# Shaping a minibinder for a glycerophosphodiester phosphodiesterase

The target was a glycerophosphodiester phosphodiesterase from Bacteroidota.

Target sequence: MKNIGLLALLLGSHLLIAQPNFNREGHRGARGLMPENTVRAMKKAMDLGVQTLELDVVISKDKQVVVSHDNYMSSDISLKPDGSPVTAEEQKKINLYQLTYADIKKYDVGSKPHPQFAQQQKFPAYKPLLSELIDSVNTYAKAKGLPLPMFNIEIKSNPATDGEYHPEPTEFVNLVMAVLQKQKLGKRLIIQSFDVRPLQLIHKQQPDISLSYLTANAKTLDENLAALGFKPNTYSPYYKTVTAETVKACHDQGMLIIPWTVNTKAEIDSLRQLGVDGIISDYPNLF

Starting binder: ETLLDRLLRRIDRIGDEEGLSEEEVIDIKLLVEMIVFMAENPDADVDVSKVRKKLDKVEKNPALRDIVKQLKAVLDRYEAQQ

Backbone model:
């Protein structure tokens, strides 16, 4: 056998075995590299070749769907409109559900040094509307000749804070889905949540939408699925709870498994060797 | 409301007050869940020395010392039953 034929077989074999359909997800875009949940962070993740932009949504006082991890102005990222920092003591008092989007937009969420991401680039930024973010990244993809991205969108509801920091799940889902219907994402849409209620509502009303169940507990896969009440398309556990048995159990039940938030090359490689179907990372440059 | 539920809520509150990272809070909560499981399952084969090592790291934060004291008492009872 000639060396050229053997090399071509090994390269083709390696490519086909190693990485078909592995979903690289940029957490809040690329939080390790850029201010989280900003259009620029999403564009950075796309330049680095992610398939999926992961992001979070909350609801403003005037019922706009705002891209934000927290339903308050986090002291980790936020400057007030006068340029002074939001403090840890006051952050929960600056409730996004009690602010209009016009007022939310006045906060700078990109200039403040992040206490956990010292290497993150800094620039003035505001929390975008979900519609603005999707439009901007789709336009960017077309202008640059990049593939249109997938979106993995987290609904940030919690039973303990219904009506206080967000609407009840039915209204929350309706507001989010009204924006997404106009965007016509088709199969490029994934909805995720820690809260079973929005997932249950969407599963019943629009069963063709891909759903991901987020977990961060010590319960078994079967216990978590019992709490959800159906089999989602994807199980998305905290990465330190994943074992080879977890991966096998997901696959035996026809589910993908995509852990979060995996921020080192060694951990990414270890989880890929276990056979996970994708990874959510703050550092999409490490895929 | 169970003891586990109260402990997990207390950890969330301390995490907010002390500015702990999400990963730090989750790691402590998983440790609490493991220890409560051990108390409820005395026949389980769990490496107590690894659990104590993790508790010693958590104890370095003064805000968590009272919770760690409670959890160490649970581990002491678990070991006494072996």
């Amino acid at each position: 056998m000639k060396n050229i034929g053997l090399l071509a077989l090994l390269l083709g074999s390696h490519l086909l075995i190693a990485q078909p359909n592995f979903n690289r997800e940029g957490h809040r875009g690329a939080r390790g590299l850029m201010p989280e949940n900003t259009v620029r962070a999403m564009k950075k993740a796309m330049d680095l070749g992610v398939q999926t932009l992961e992001l979070d949504v909350v609801i403003s006082k005037d019922k706009q769907v705002v891209v934000s991890h927290d339903n308050y102005m986090s002291s980790d990222i936020s400057l007030k409109p006068d340029g002074s920092p939001v403090t840890a003591e006051e952050q929960k008092k600056i409730n996004l559900y009690q602010l209009t989007y016009a007022d939310i937009k006045k906060y700078d969420v990109g200039s403040k040094p992040h206490p956990q991401f010292a290497q993150q680039q800094k620039f003035p930024a505001y929390k975008p509307l979900l519609s603005e973010l999707i439009d901007s990244v789709n336009t960017y993809a077309k202008a640059k000749g990049l593939p249109l991205p997938m979106f993995n969108i987290e609904i940030k509801s919690n039973p303990a804070t219904d009506g206080e920091y967000h609407p009840e799940p039915t209204e929350f889902v309706n507001l989010v889905m009204a924006v997404l219907q106009k965007q016509k994402l088709g199969k490029r849409l994934i909805i995720q949540s820690f809260d079973v209620r929005p997932l249950q509502l969407i599963h019943k009303q629009q069963p063709d939408i891909s759903l991901s169940y987020l977990t961060a507990n010590a319960k078994t896969l079967d216990e978590n699925l019992a709490a959800l009440g159906f089999k989602p398309n994807t199980y998305s556990p905290y990465y330190k709870t994943v074992t080879a048995e977890t991966v096998k159990a997901c696959h035996d039940q026809g589910m993908l498994i995509i852990p979060w938030t995996v921020n080192t090359k060694a951990e990414i490689d270890s989880l890929r060797q276990l056979g996970v179907d994708g990874i959510i990372s703050d550092y999409p440059n490490l895929f | 409301e169970t003891l586990l539920d109260r402990l997990l809520r207390r950890i969330d509150r301390i995490g907010d007050e002390e500015g702990l990272s999400e990963e730090e809070v989750i790691d402590i909560k998983l440790l609490v869940e493991m220890i409560v499981f051990m108390a409820e399952n005395p026949d389980a084969d769990v490496d107590v020395s690894k659990v104590r090592k993790k508790l010693d790291k958590v104890e370095k934060n003064p805000a968590l010392r009272d919770i760690v004291k409670q959890l160490k008492a649970v581990l002491d009872r678990y070991e006494a039953q072996q």

All structures and binding effects here were predicted by computation, and none was measured.

## Step 1

On the binder's second helix, Glu23 went to Lys and Asp27 to Ile. Both acids had formed salt bridges with target Lys240, and they hydrogen-bonded to target Tyr239 and Tyr238, respectively. Predicted binding was greatly reduced. No reliable complex emerged, probably because the target lysine lost both partners and faced a like charge.

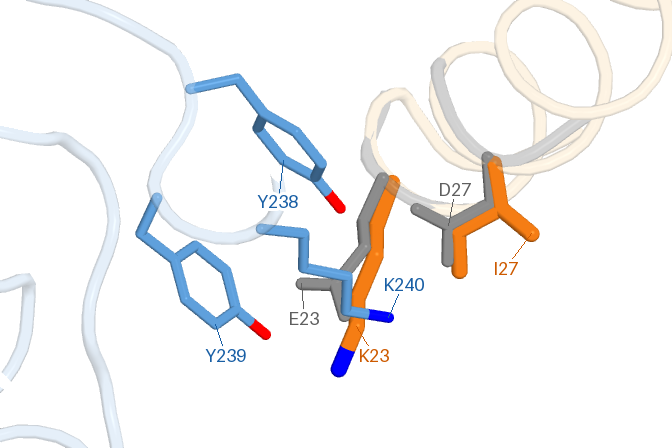
Glu23 to Lys and Asp27 to Ile overlaid on the earlier pose, with old side chains gray, new ones orange, and target Tyr238, Tyr239 and Lys240 blue. The close-ups each come from a single predicted structure, whose polar contacts are dashed; the text goes by what most predictions agree on, which may be fewer bonds.

## Step 2

Binder Ile28 became Met and Val48 became Ile, at positions without steady target contact. Predicted binding was essentially unchanged. Neither new residue engaged the target, and the starting design remained the running best.

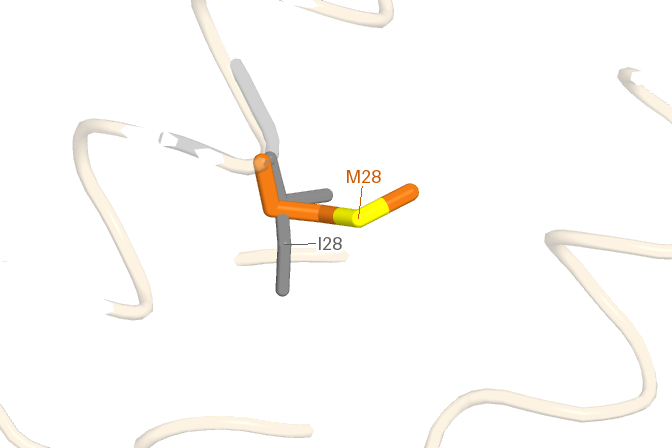
Ile28 to Met, with no target residue nearby.

## Step 3

Next came Glu23 to Leu and Glu33 to Arg. Binder Glu23 had paired with target Lys240, while Glu33 lay against target Asn217 and Ala218, hydrogen-bonding to the latter's backbone. The modelled interaction got far weaker, leaving the binder's placement uncertain. Either the lost salt bridge or the charge reversal could have been responsible.

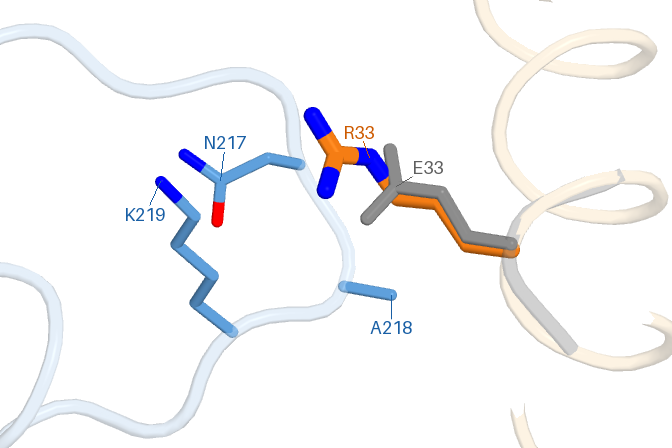
Glu33 to Arg on the earlier pose, beside target Asn217, Ala218 and Lys219.

## Step 4

Asp16 to Glu lengthened the binder's partner for target Lys92, and Glu23 to Lys reversed the charge facing target Lys240. Predicted binding fell sharply. No convincing docking remained, and repulsion from Lys240 was a plausible cause, though neither replacement was tested alone.

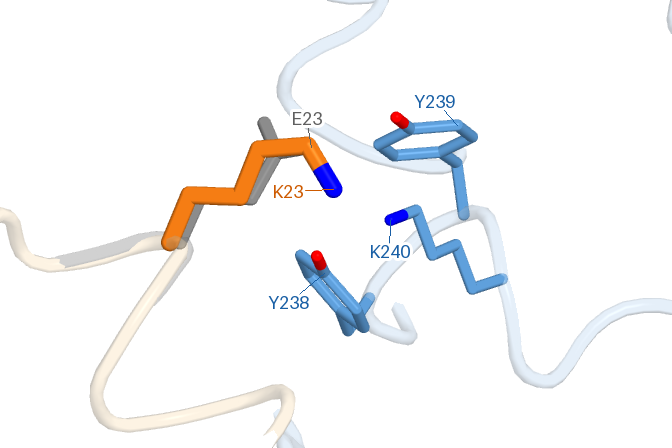
Glu23 to Lys on the earlier pose, near target Tyr238, Tyr239 and Lys240.

## Step 5

Binder Glu23, paired with target Lys240, became Phe, and binder Leu30, nestled among target Asn217, Ala218, Tyr238 and Thr241, became His. The modelled interaction weakened greatly, with no dependable arrangement. Phenylalanine could not supply a salt bridge, and polar histidine may have suited leucine's niche poorly.

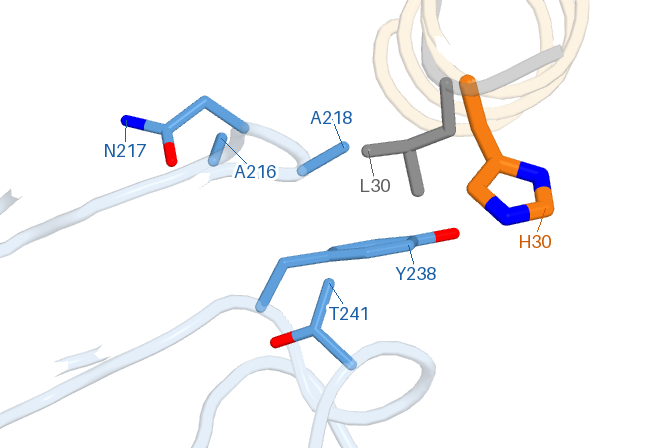
Leu30 to His on the earlier pose, among target Asn217, Ala218, Tyr238 and Thr241.

## Step 6

Glu22 to Pro and Asp27 to Glu altered the binder's partners for target Arg28 and Lys240, respectively. Predicted binding was much reduced, and new contacts could not be assigned. Proline removed a charge, while the longer glutamate may have misplaced another.

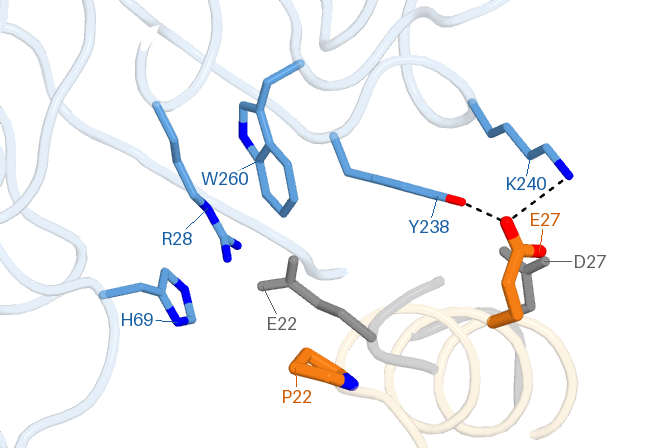
Glu22 to Pro and Asp27 to Glu, near target Arg28, Tyr238 and Lys240.

## Step 7

Four binder replacements came together: Ser21 to Asn, Glu22 to Met, Leu30 to Phe and Glu33 to Tyr. The serine had grazed target Gln116, Glu22 had paired with target Arg28, and the others met target Asn217 and Ala218. The modelled interaction became much weaker. No clear fit survived, perhaps because a salt bridge vanished or the rings crowded the target loop.

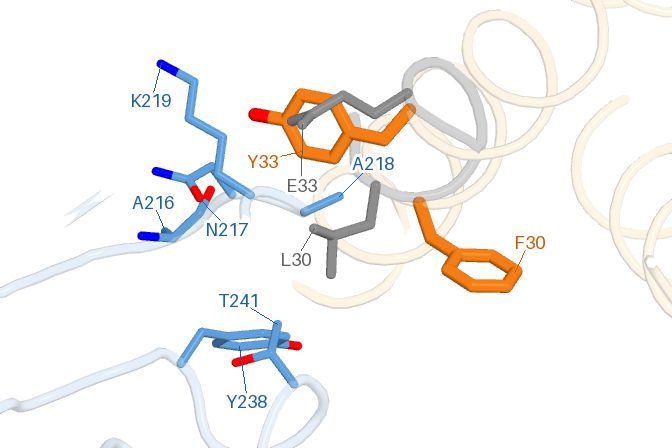
Leu30 to Phe and Glu33 to Tyr on the earlier pose, near target Asn217, Ala218 and Tyr238.

## Step 8

Here binder Glu22 went to Asn, Glu23 to Lys, Leu30 to Asn and Glu33 to Asp. The first two had bridged to target Arg28 and Lys240, and the others rested on target Asn217 and Ala218. Predicted binding dropped steeply, without a trustworthy complex. Losing charge pairing and hydrophobic packing together was probably too costly.

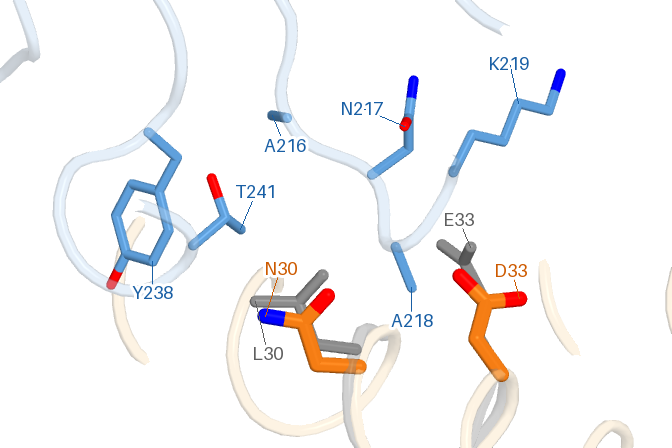
Leu30 to Asn and Glu33 to Asp on the earlier pose, near target Asn217, Ala218 and Tyr238.

## Step 9

Leu30 to Val and Glu33 to Arg changed just the two binder residues against target Asn217 and Ala218. The modelled interaction got far weaker. Docking was uncertain even with every salt-bridging acid retained, suggesting that this patch mattered too. Valine may have been too short, or arginine poorly accommodated.

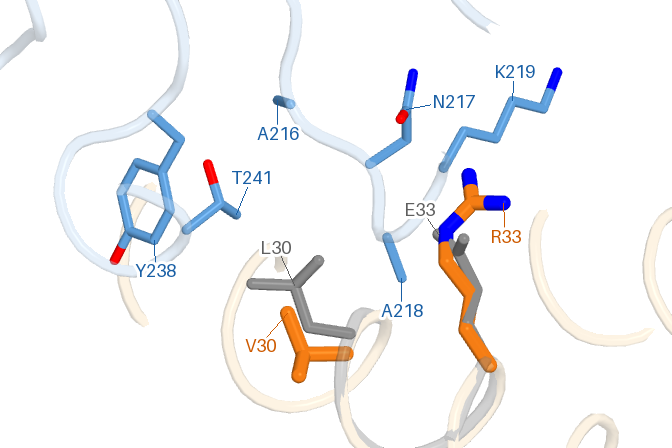
Leu30 to Val and Glu33 to Arg on the earlier pose, near target Asn217, Ala218 and Lys219.

## Step 10

Binder Ser21, a loop residue brushing target Gln116, became Thr, and binder Glu33, against target Asn217 and Ala218, became Gln. Predicted binding was improved. Threonine settled against Gln116, perhaps through its extra methyl group. Glutamine kept the packing and the hydrogen bond to the Ala218 backbone, so those contacts apparently needed no charge. Either could have supplied the gain, and both entered the running best.

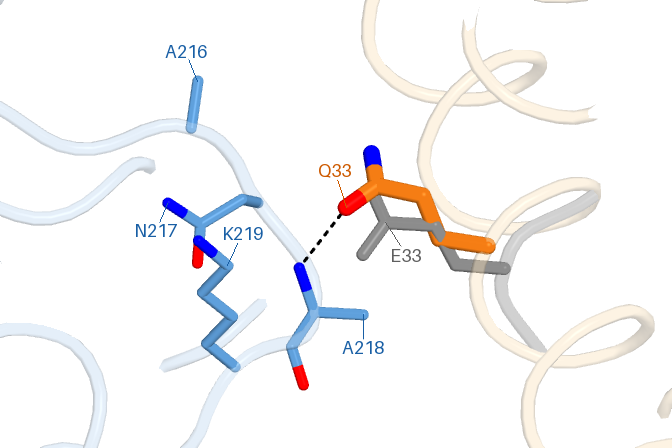
Glu33 to Gln, beside target Asn217, Ala218 and Lys219.

## Step 11

Binder Thr21 went to Leu, Glu22 to Ile, Glu23 to Asp and Ile26 to Ala. Their target partners had included Gln116, Arg28, Lys240 and Trp260, respectively. Predicted binding was greatly reduced, with no credible placement. Likely contributors included the lost charge at position 22 and the smaller hydrophobic surface at 26.

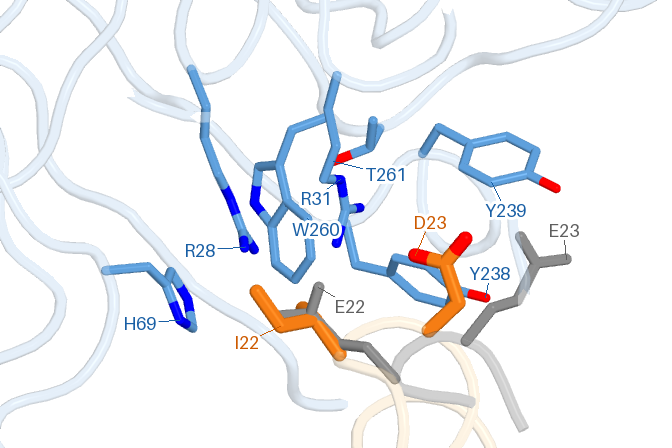
Glu22 to Ile and Glu23 to Asp, near target Arg28, Arg31, Tyr239 and Trp260.

## Step 12

Val32 to Ala and Gln70 to Glu involved binder positions lacking a lasting target partner. The modelled interaction stayed about the same, presumably because neither gained one. Neither replacement was kept.

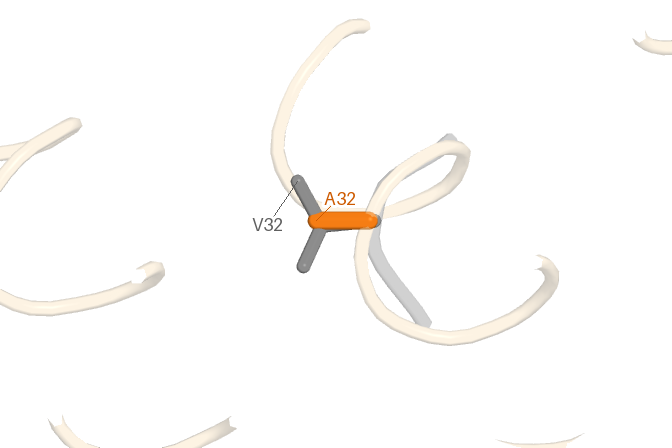
Val32 to Ala, with no target residue in range.

## Step 13

Binder Thr21, against target Gln116, became Ile, and binder Glu23, touching target Tyr238, Tyr239 and Lys240, became Asn. The modelled interaction got weaker. Isoleucine still met Gln116, while asparagine lay against Tyr238 and made backbone-mediated hydrogen bonds with it and target Thr261. These apparently did not compensate for losing the bonds to Tyr239 and Lys240, although isoleucine may have contributed.

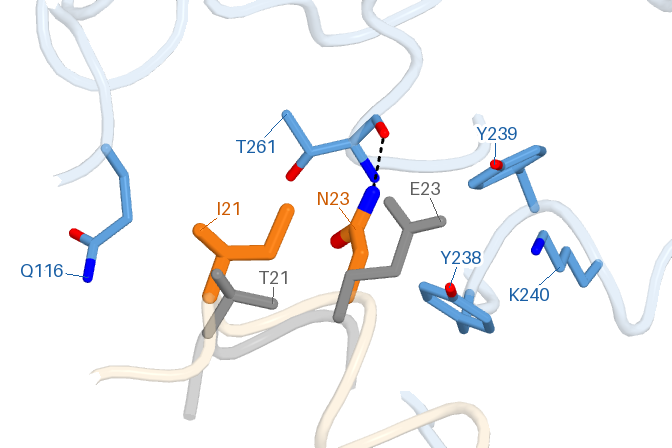
Thr21 to Ile and Glu23 to Asn, near target Gln116, Tyr238, Lys240 and Thr261.

## Step 14

This step changed binder Asp12 to Ser, Glu24 to Gln, Phe37 to Arg and Lys57 to Ala. None had touched the target consistently. The modelled interaction got stronger, and all four joined the running best.

Arg37 formed a salt bridge with target Glu223, leaned on target Ala218 and hydrogen-bonded to its backbone, while binder Leu30 lost contact with that alanine. The other three stayed disengaged. Arginine's long, charged side chain was therefore the likeliest explanation, though it was never tested alone.

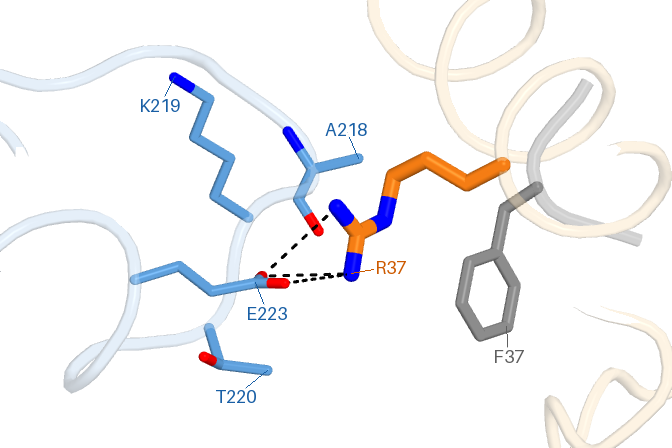
Phe37 to Arg, beside target Ala218, Lys219, Thr220 and Glu223.

## Step 15

Binder Ala39 became Ser and Asp56 became Asn, both outside the contact surface. Predicted binding was about unchanged. The new side chains found no steady partners either, and were not carried forward.

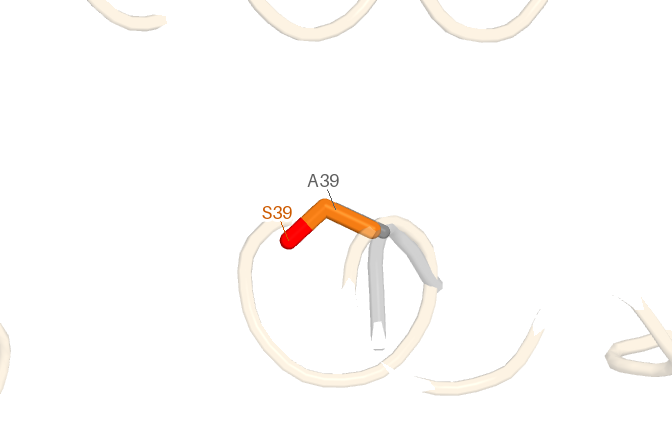
Ala39 to Ser, with no target residue close by.

## Step 16

Binder Asp16 went to Gly, Glu23 to Thr, Ile26 to Ala and Gln33 back to Glu. On the target, the acids had paired with Lys92 and Lys240, the isoleucine met Tyr238 and Trp260, and the glutamine met Asn217 and Ala218. Predicted binding fell heavily. The complex was poorly defined, plausibly from losing two salt bridges along with packing against the aromatic rings.

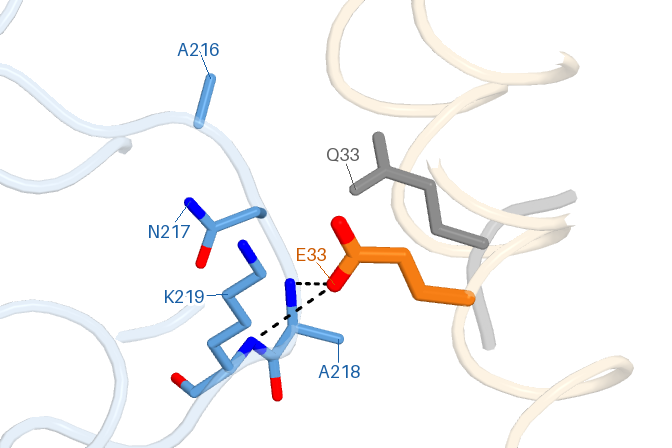
Gln33 to Glu, beside target Asn217, Ala218 and Lys219.

## Step 17

Asp56 to Asn and Arg77 to Lys changed the binder's third and fourth helices, at sites without stable target contact. The modelled interaction was much the same, probably because both stayed out of the interface. The running best stood.

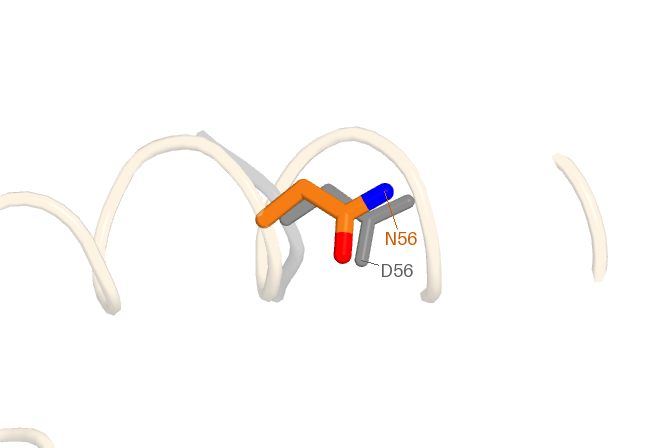
Asp56 to Asn, with no neighbouring target residue.

## What the predictions favored

The overall best came from step 14. Its predicted binding was improved over the start, with a confidently modelled interface, and it carried Asp12 to Ser, Ser21 to Thr, Glu24 to Gln, Glu33 to Gln, Phe37 to Arg and Lys57 to Ala.

Final binder: ETLLDRLLRRISRIGDEEGLTEEQVIDIKLLVQMIVRMAENPDADVDVSKVRKKLDAVEKNPALRDIVKQLKAVLDRYEAQQ

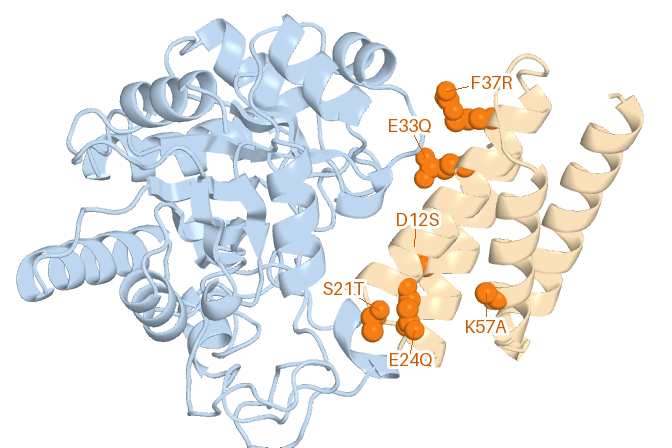
The final complex, with the target pale blue, the binder pale orange and side chains differing from the start as orange spheres.

The binder's second helix carried most of the interface. The predictions favored acids facing the target's positive charges: binder Glu22 at target Arg28 and Arg31, Glu23 and Asp27 at target Lys240, and the first helix's Asp16 at target Lys92. They also favored aliphatic Ile26 and Leu30 around target Tyr238. The gains came with binder Thr21 against target Gln116, neutral Gln33 at the backbone of target Ala218, and positive Arg37 reaching target Glu223.

Because replacements always came in groups, individual effects remained inferences. Still, the predictions argued against removing or resizing those acids, shrinking Ile26, exchanging Leu30 for smaller, polar or aromatic residues, and placing arginine, tyrosine or aspartate at binder position 33. Steps that stayed entirely outside the interface made little predicted difference.